Biochemist: Which surface does this minibinder cover on its target, the phage gp6-like head-tail connector protein from Myxococcota?

The target sequence is: MSAVLQWKIENTTDATRGQPLAARVLARKVELEDALADCSPHERVQRTAIETALAAVYLLMTGDLAHPPDVIARALSDWLERNKHL

The starting binder is: MSEEEKRERARETGRRMAEQIIAAGLDPADILIAVEDMLEAFDAASPEEQELIAISFAEFFETIVEHIESN

Structure prediction before any mutation:
């Protein structure tokens, strides 16, 4: 993860200090989507780390970890398939 | 230590972290903290360490998802 990503995360964390969990999760989603858009498709390790974090954030956005919506469950399964060789 | 041994230890670390969160009740706040901690560690790490952290994080998340799909 580059110094640019760390800087973006730190700035967003400060802006969300004292917010409910849902607001913090949403802030992380925005940070990670921006980081992914900036990440070269050739930086495989960095992309995997960002995509894994983003998958976890999407799971948290369902609000029901025991019964995620079908769309989220599909995304999680696709993520696992893309990353099983790690 | 061989590279494969380092990777297996990284997987074990991720798995154990996920198992602790599961045993504590799978609190969304614990998952978010783990994500934030791993991203911070990743950003500070050397390229070799970054690969190991990514492997650990993949196993962490896989363990969480497998638990959810089993219950």

Structural biologist: It covers a mostly helical surface rich in leucine and alanine, with the target's Arg24 and Arg28 adding positive charge. All structures and binding effects here are computed predictions, and experiments might show otherwise.

Biochemist: The first round is A54Y, where an alanine in the binder's third helix grazes target Val45. What happens?

Structural biologist: The modelled interaction gets much weaker, and the binder cannot be placed reliably. There is probably too little room for a tyrosine ring.

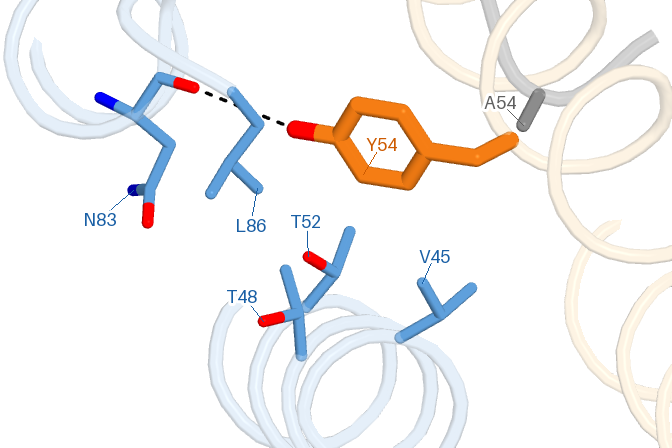
A54Y near target Val45, Thr48 and Thr52, with the old side chain gray, the new one orange and target residues blue. Dashes in these pictures mark polar contacts in a single prediction; the discussion ignores those that don't recur across predictions.

Biochemist: And D43K, in the second helix, where aspartate brushes target Leu5?

Structural biologist: It is expected to hurt badly, leaving no dependable binding arrangement. So faint a contact doesn't explain that, though reversing the charge may upset local electrostatics.

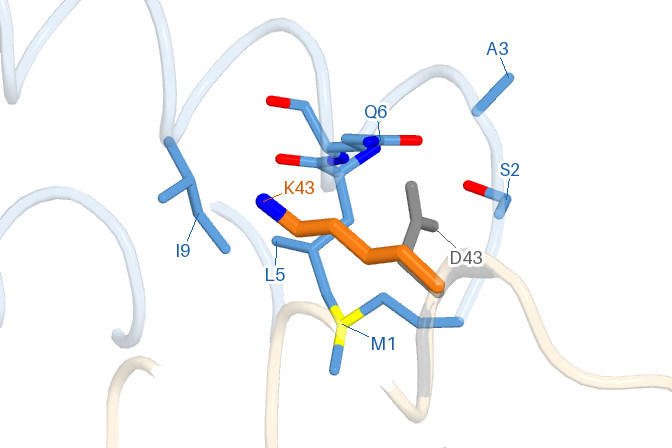
D43K overlaid on the earlier pose, near target Leu5, Gln6 and Ile9.

Biochemist: What about A58D? That third-helix alanine rests against target Trp79.

Structural biologist: The predicted effect is strongly negative, so the starting design remains the parent sequence. No convincing complex forms, plausibly because burying a carboxylate strips away its water without supplying a partner.

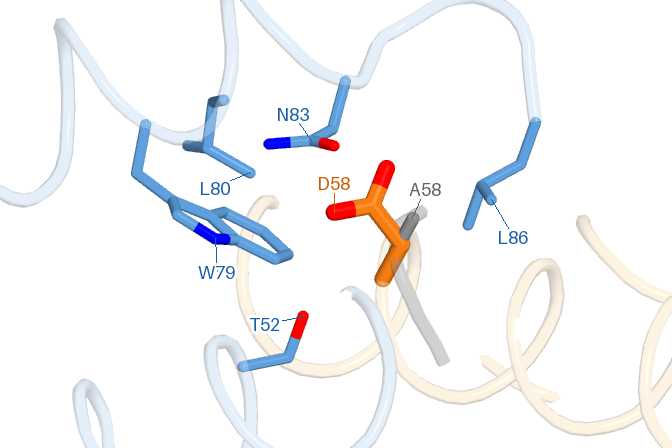
A58D beside target Thr52, Trp79 and Leu80.

Biochemist: One turn along, E62R replaces a glutamate lying against target Leu80. How does it fare?

Structural biologist: The modelled interaction gets much stronger, and this becomes the parent sequence. Arginine keeps that contact, while binder Arg11 settles against target Leu86 and binder Phe61 reaches target Leu59. The new charge or longer reach may seat the helix better.

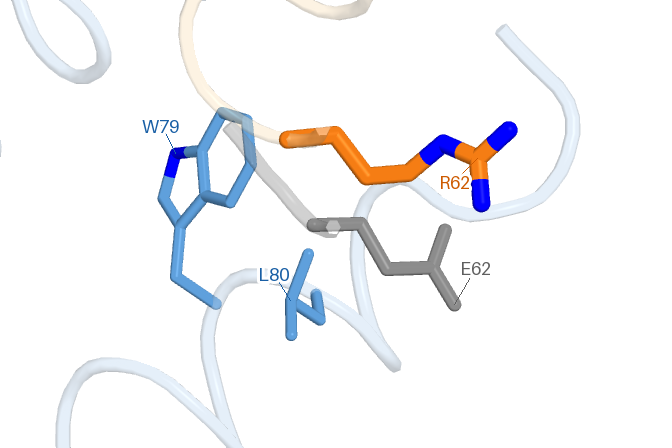
E62R beside target Trp79 and Leu80.

Biochemist: F42K changes a second-helix phenylalanine covering target Val45, Gln46 and Ala49. What follows?

Structural biologist: That substitution is predicted to be harmful. Lysine only skims target Gln46 and Ala49, and binder Val35 and Leu39 lose target Ala53. The patch seems to prefer a broad nonpolar side chain.

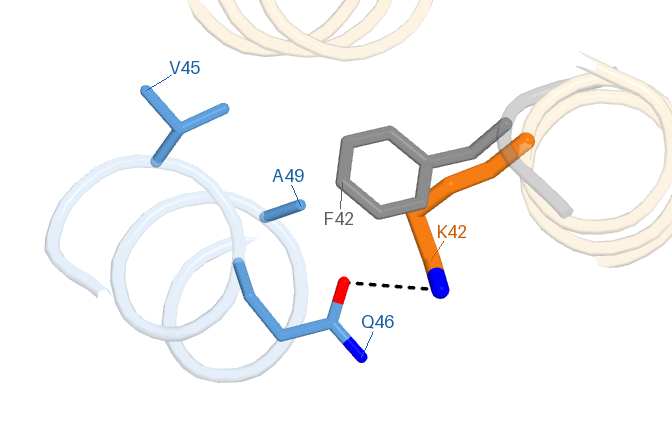
F42K facing target Val45, Gln46 and Ala49.

Biochemist: And L32Y, on the same helix, where leucine meets target Leu21, Arg24 and Leu60?

Structural biologist: It is predicted to be harmless, but isn't kept. Tyrosine retains those neighbors and adds target Trp7 and Val25, while binder Glu36 loses its salt bridge to target Arg24. Gains and losses may cancel.

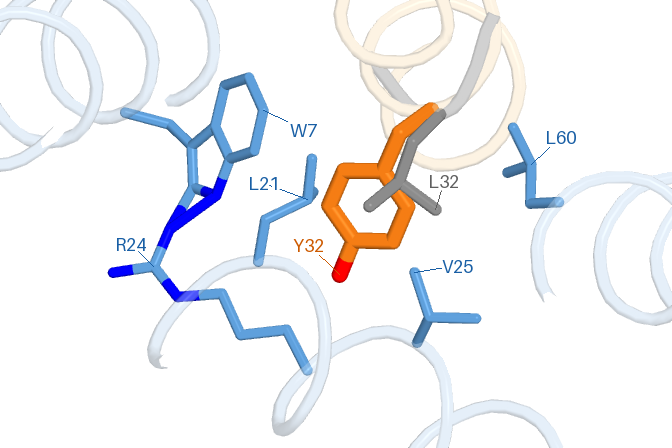
L32Y among target Trp7, Leu21, Arg24, Val25 and Leu60, with the old binder overlaid on the new pose.

Biochemist: Next door, I31Y replaces an isoleucine touching target Leu60. What does tyrosine do there?

Structural biologist: It makes the modelled interaction far weaker. The ring meets target Leu65 instead, the binder shifts, and the packing gained with E62R disappears. Tyrosine is probably too bulky here.

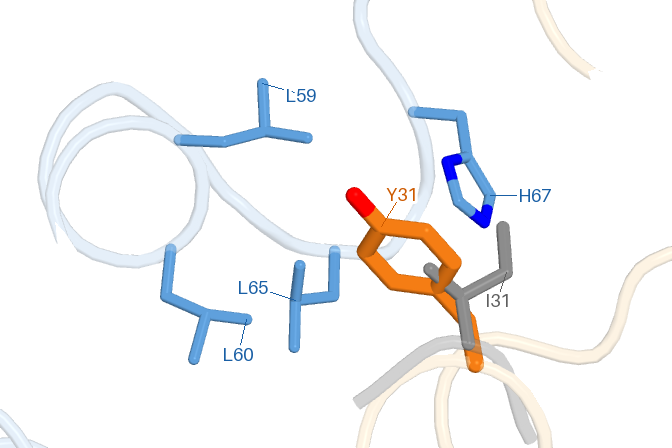
I31Y near target Leu60 and Leu65, with the old binder overlaid on the new pose.

Biochemist: What of A34I? This second-helix alanine has no consistent partner on the target.

Structural biologist: It is expected to help, and joins E62R in the parent sequence. Isoleucine reaches Ile9 in a target loop, likely burying nonpolar surface that alanine is too short to cover.

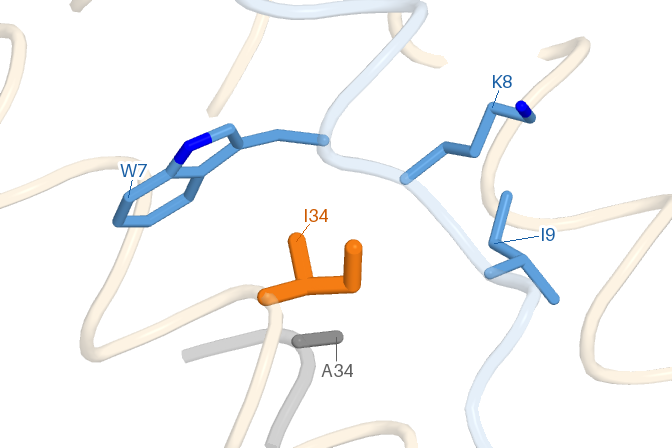
A34I beside target Trp7, Lys8 and Ile9.

Biochemist: F61Y adds a hydroxyl to a third-helix ring nestled among target Thr52, Ala55, Ala56, Leu59, Leu76 and Trp79. The result?

Structural biologist: A large negative predicted effect. The ring loses target Leu59 and Trp79, the binder moves, and its Pro28 leaves target Leu65. This largely nonpolar pocket apparently accommodates the hydroxyl poorly.

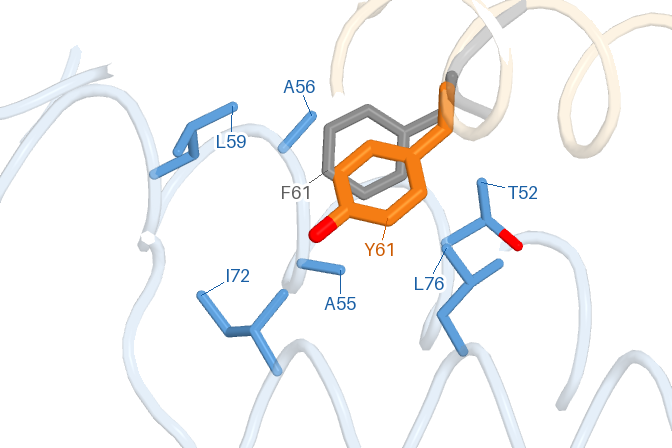
F61Y among target Thr52, Ala55, Ala56 and Leu76, with the old binder overlaid on the new pose.

Biochemist: The next round combines M17I, M38V and F42N. Binder Met17, in the first helix, touches target Ile9; binder Met38 has no regular contact; and binder Phe42 covers the patch around target Val45. How do they do?

Structural biologist: Together they are expected to hurt. Binder Ile17 and Val38 make no lasting contact, and Asn42 only grazes target Gln46. Lost nonpolar packing is a likely cause, but no substitution can be blamed alone.

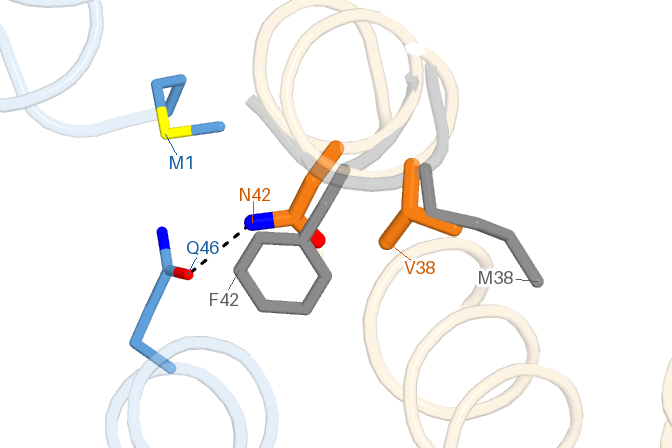
F42N and M38V with target Met1 and Gln46, the old binder overlaid on the new pose.

Biochemist: How about D27L, I31V and E40Y together? Binder Ile31 touches target Leu60, while the binder's loop Asp27 and second-helix Glu40 lack steady partners.

Structural biologist: The set is predicted to be very harmful, and the binder's placement becomes uncertain. Shortening the isoleucine or removing negative charges could matter, but their effects can't be separated.

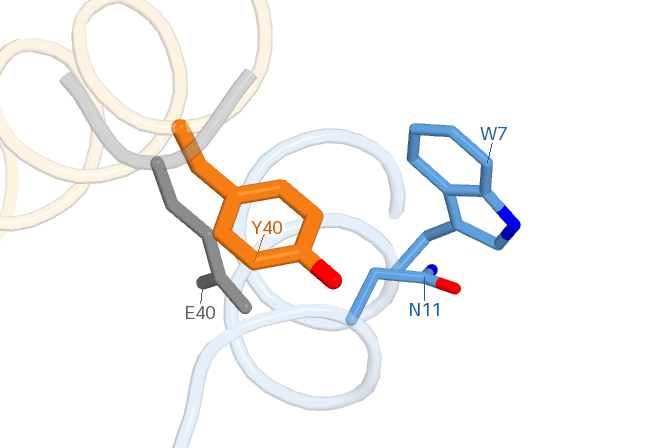
E40Y near target Trp7 and Asn11.

Biochemist: And I33D, where a second-helix isoleucine just reaches target Arg24?

Structural biologist: The predicted effect is neutral, so the parent sequence stays. Aspartate forms salt bridges with target Arg17 and Arg24, and binder Glu36 and Asp37 also pair with that Arg17. The cost of shedding water may offset the attraction.

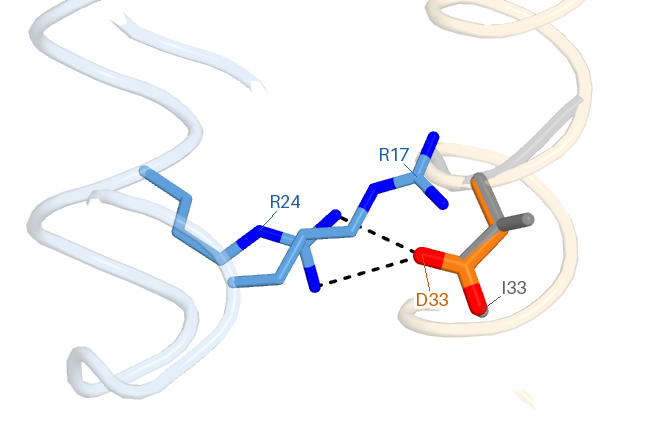
I33D with target Arg17 and Arg24, the old binder overlaid on the new pose.

Biochemist: F61M returns to the ring in the pocket between target Ala56 and Trp79. What does methionine do?

Structural biologist: The modelled interaction gets weaker. Methionine keeps target Thr52, Ala56 and Trp79 but misses Ala55, Leu59 and Leu76, and binder Ala58 loses target Trp79. A flexible nonpolar chain seems to fill the pocket less well than phenylalanine.

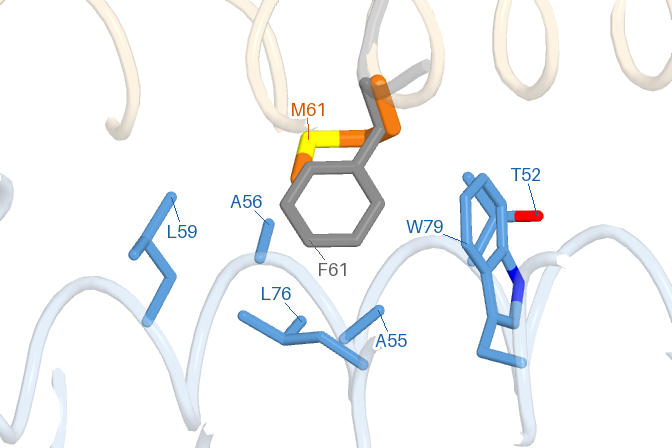
F61M among target Thr52, Ala55, Ala56, Leu59, Leu76 and Trp79.

Biochemist: What about A24G, at a first-helix alanine with no persistent target contact?

Structural biologist: It is expected neither to help nor to hurt, and isn't carried forward. Glycine also finds no partner, which probably explains the indifference.

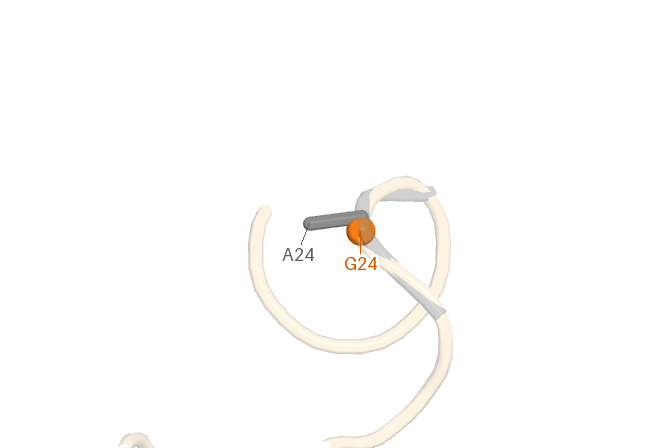
A24G with the old binder overlaid on the new pose and no target residue near enough to draw.

Biochemist: A29W changes a second-helix alanine lightly touching target Ala15 and Leu21. How does that go?

Structural biologist: It is predicted to be highly harmful. Tryptophan lies against target Leu21 and Arg24, but the binder shifts and its Leu32 loses target Leu21. The large ring may displace existing packing.

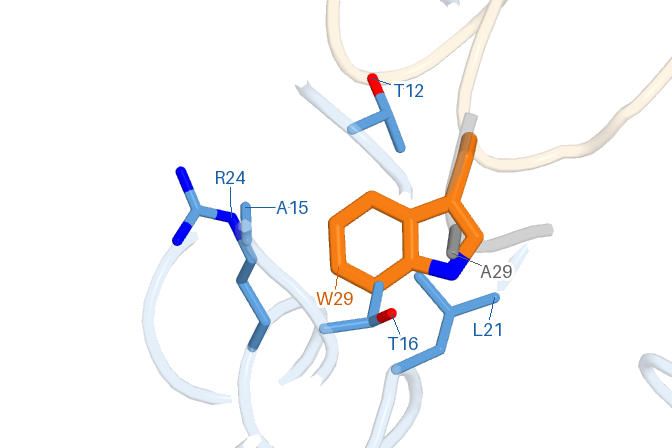
A29W near target Ala15, Leu21 and Arg24.

Biochemist: And D30L, I33D and E69L together? In the binder, second-helix Asp30 has no stable contact, Ile33 grazes target Arg24, and third-helix Glu69 brushes target Leu80.

Structural biologist: The predicted effect is positive, and all are kept. Binder Leu30 has no steady partner, Asp33 pairs with target Arg24, and Leu69 rests on target Ala73 and Ser77. Binder Pro28 and Glu66 gain packing, while Arg11 and Ile68 lose some. Since I33D alone changes little, the leucines may contribute, but neither is tested separately.

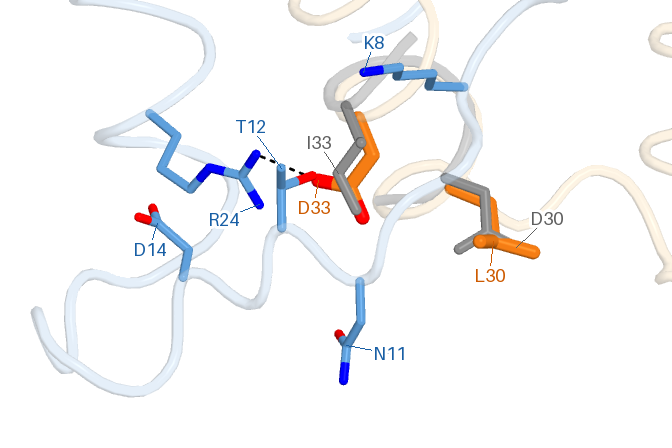
I33D and D30L near target Lys8, Asn11, Thr12, Asp14 and Arg24.

Biochemist: Which design comes out best overall?

Structural biologist: The one carrying D30L, I33D, A34I, E62R and E69L. Its modelled interaction is much stronger than the starting design's, and its interface is confidently predicted.

Its sequence is: MSEEEKRERARETGRRMAEQIIAAGLDPALILDIVEDMLEAFDAASPEEQELIAISFAEFFRTIVEHILSN

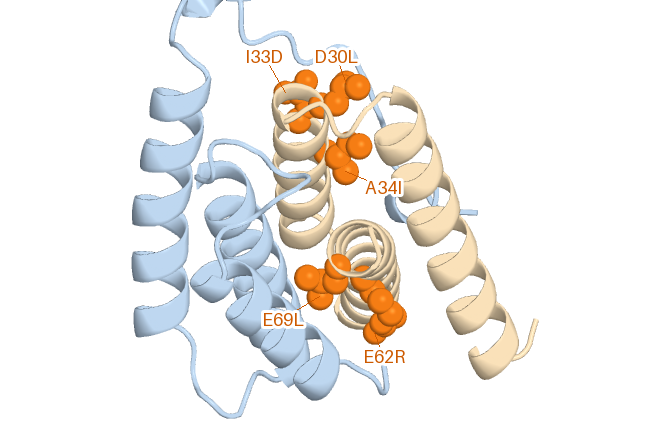
The whole final complex, with the target pale blue, the binder pale orange and side chains that differ from the start as orange spheres.

Biochemist: So what does this target want from a binder?

Structural biologist: The predictions favor a closely fitted nonpolar face: binder Phe61 in the pocket by target Trp79, Phe42 over target Val45 and Ala49, and Ile31 against target Leu60, with leucine or tyrosine at binder position 32. They prefer arginine to glutamate at 62 and isoleucine to alanine at 34, although the contact with target Ile9 doesn't persist in the final complex. Binder Leu30, Asp33 and Leu69 are favored as a group.

Acidic side chains can pair with target Arg24 and Arg28, but extra salt bridges alone bring no clear predicted gain. On the binder, the predictions argue against bulky rings at 29, 31 and 54, aspartate at 58, lysine at 42 or 43, and tyrosine or methionine at 61.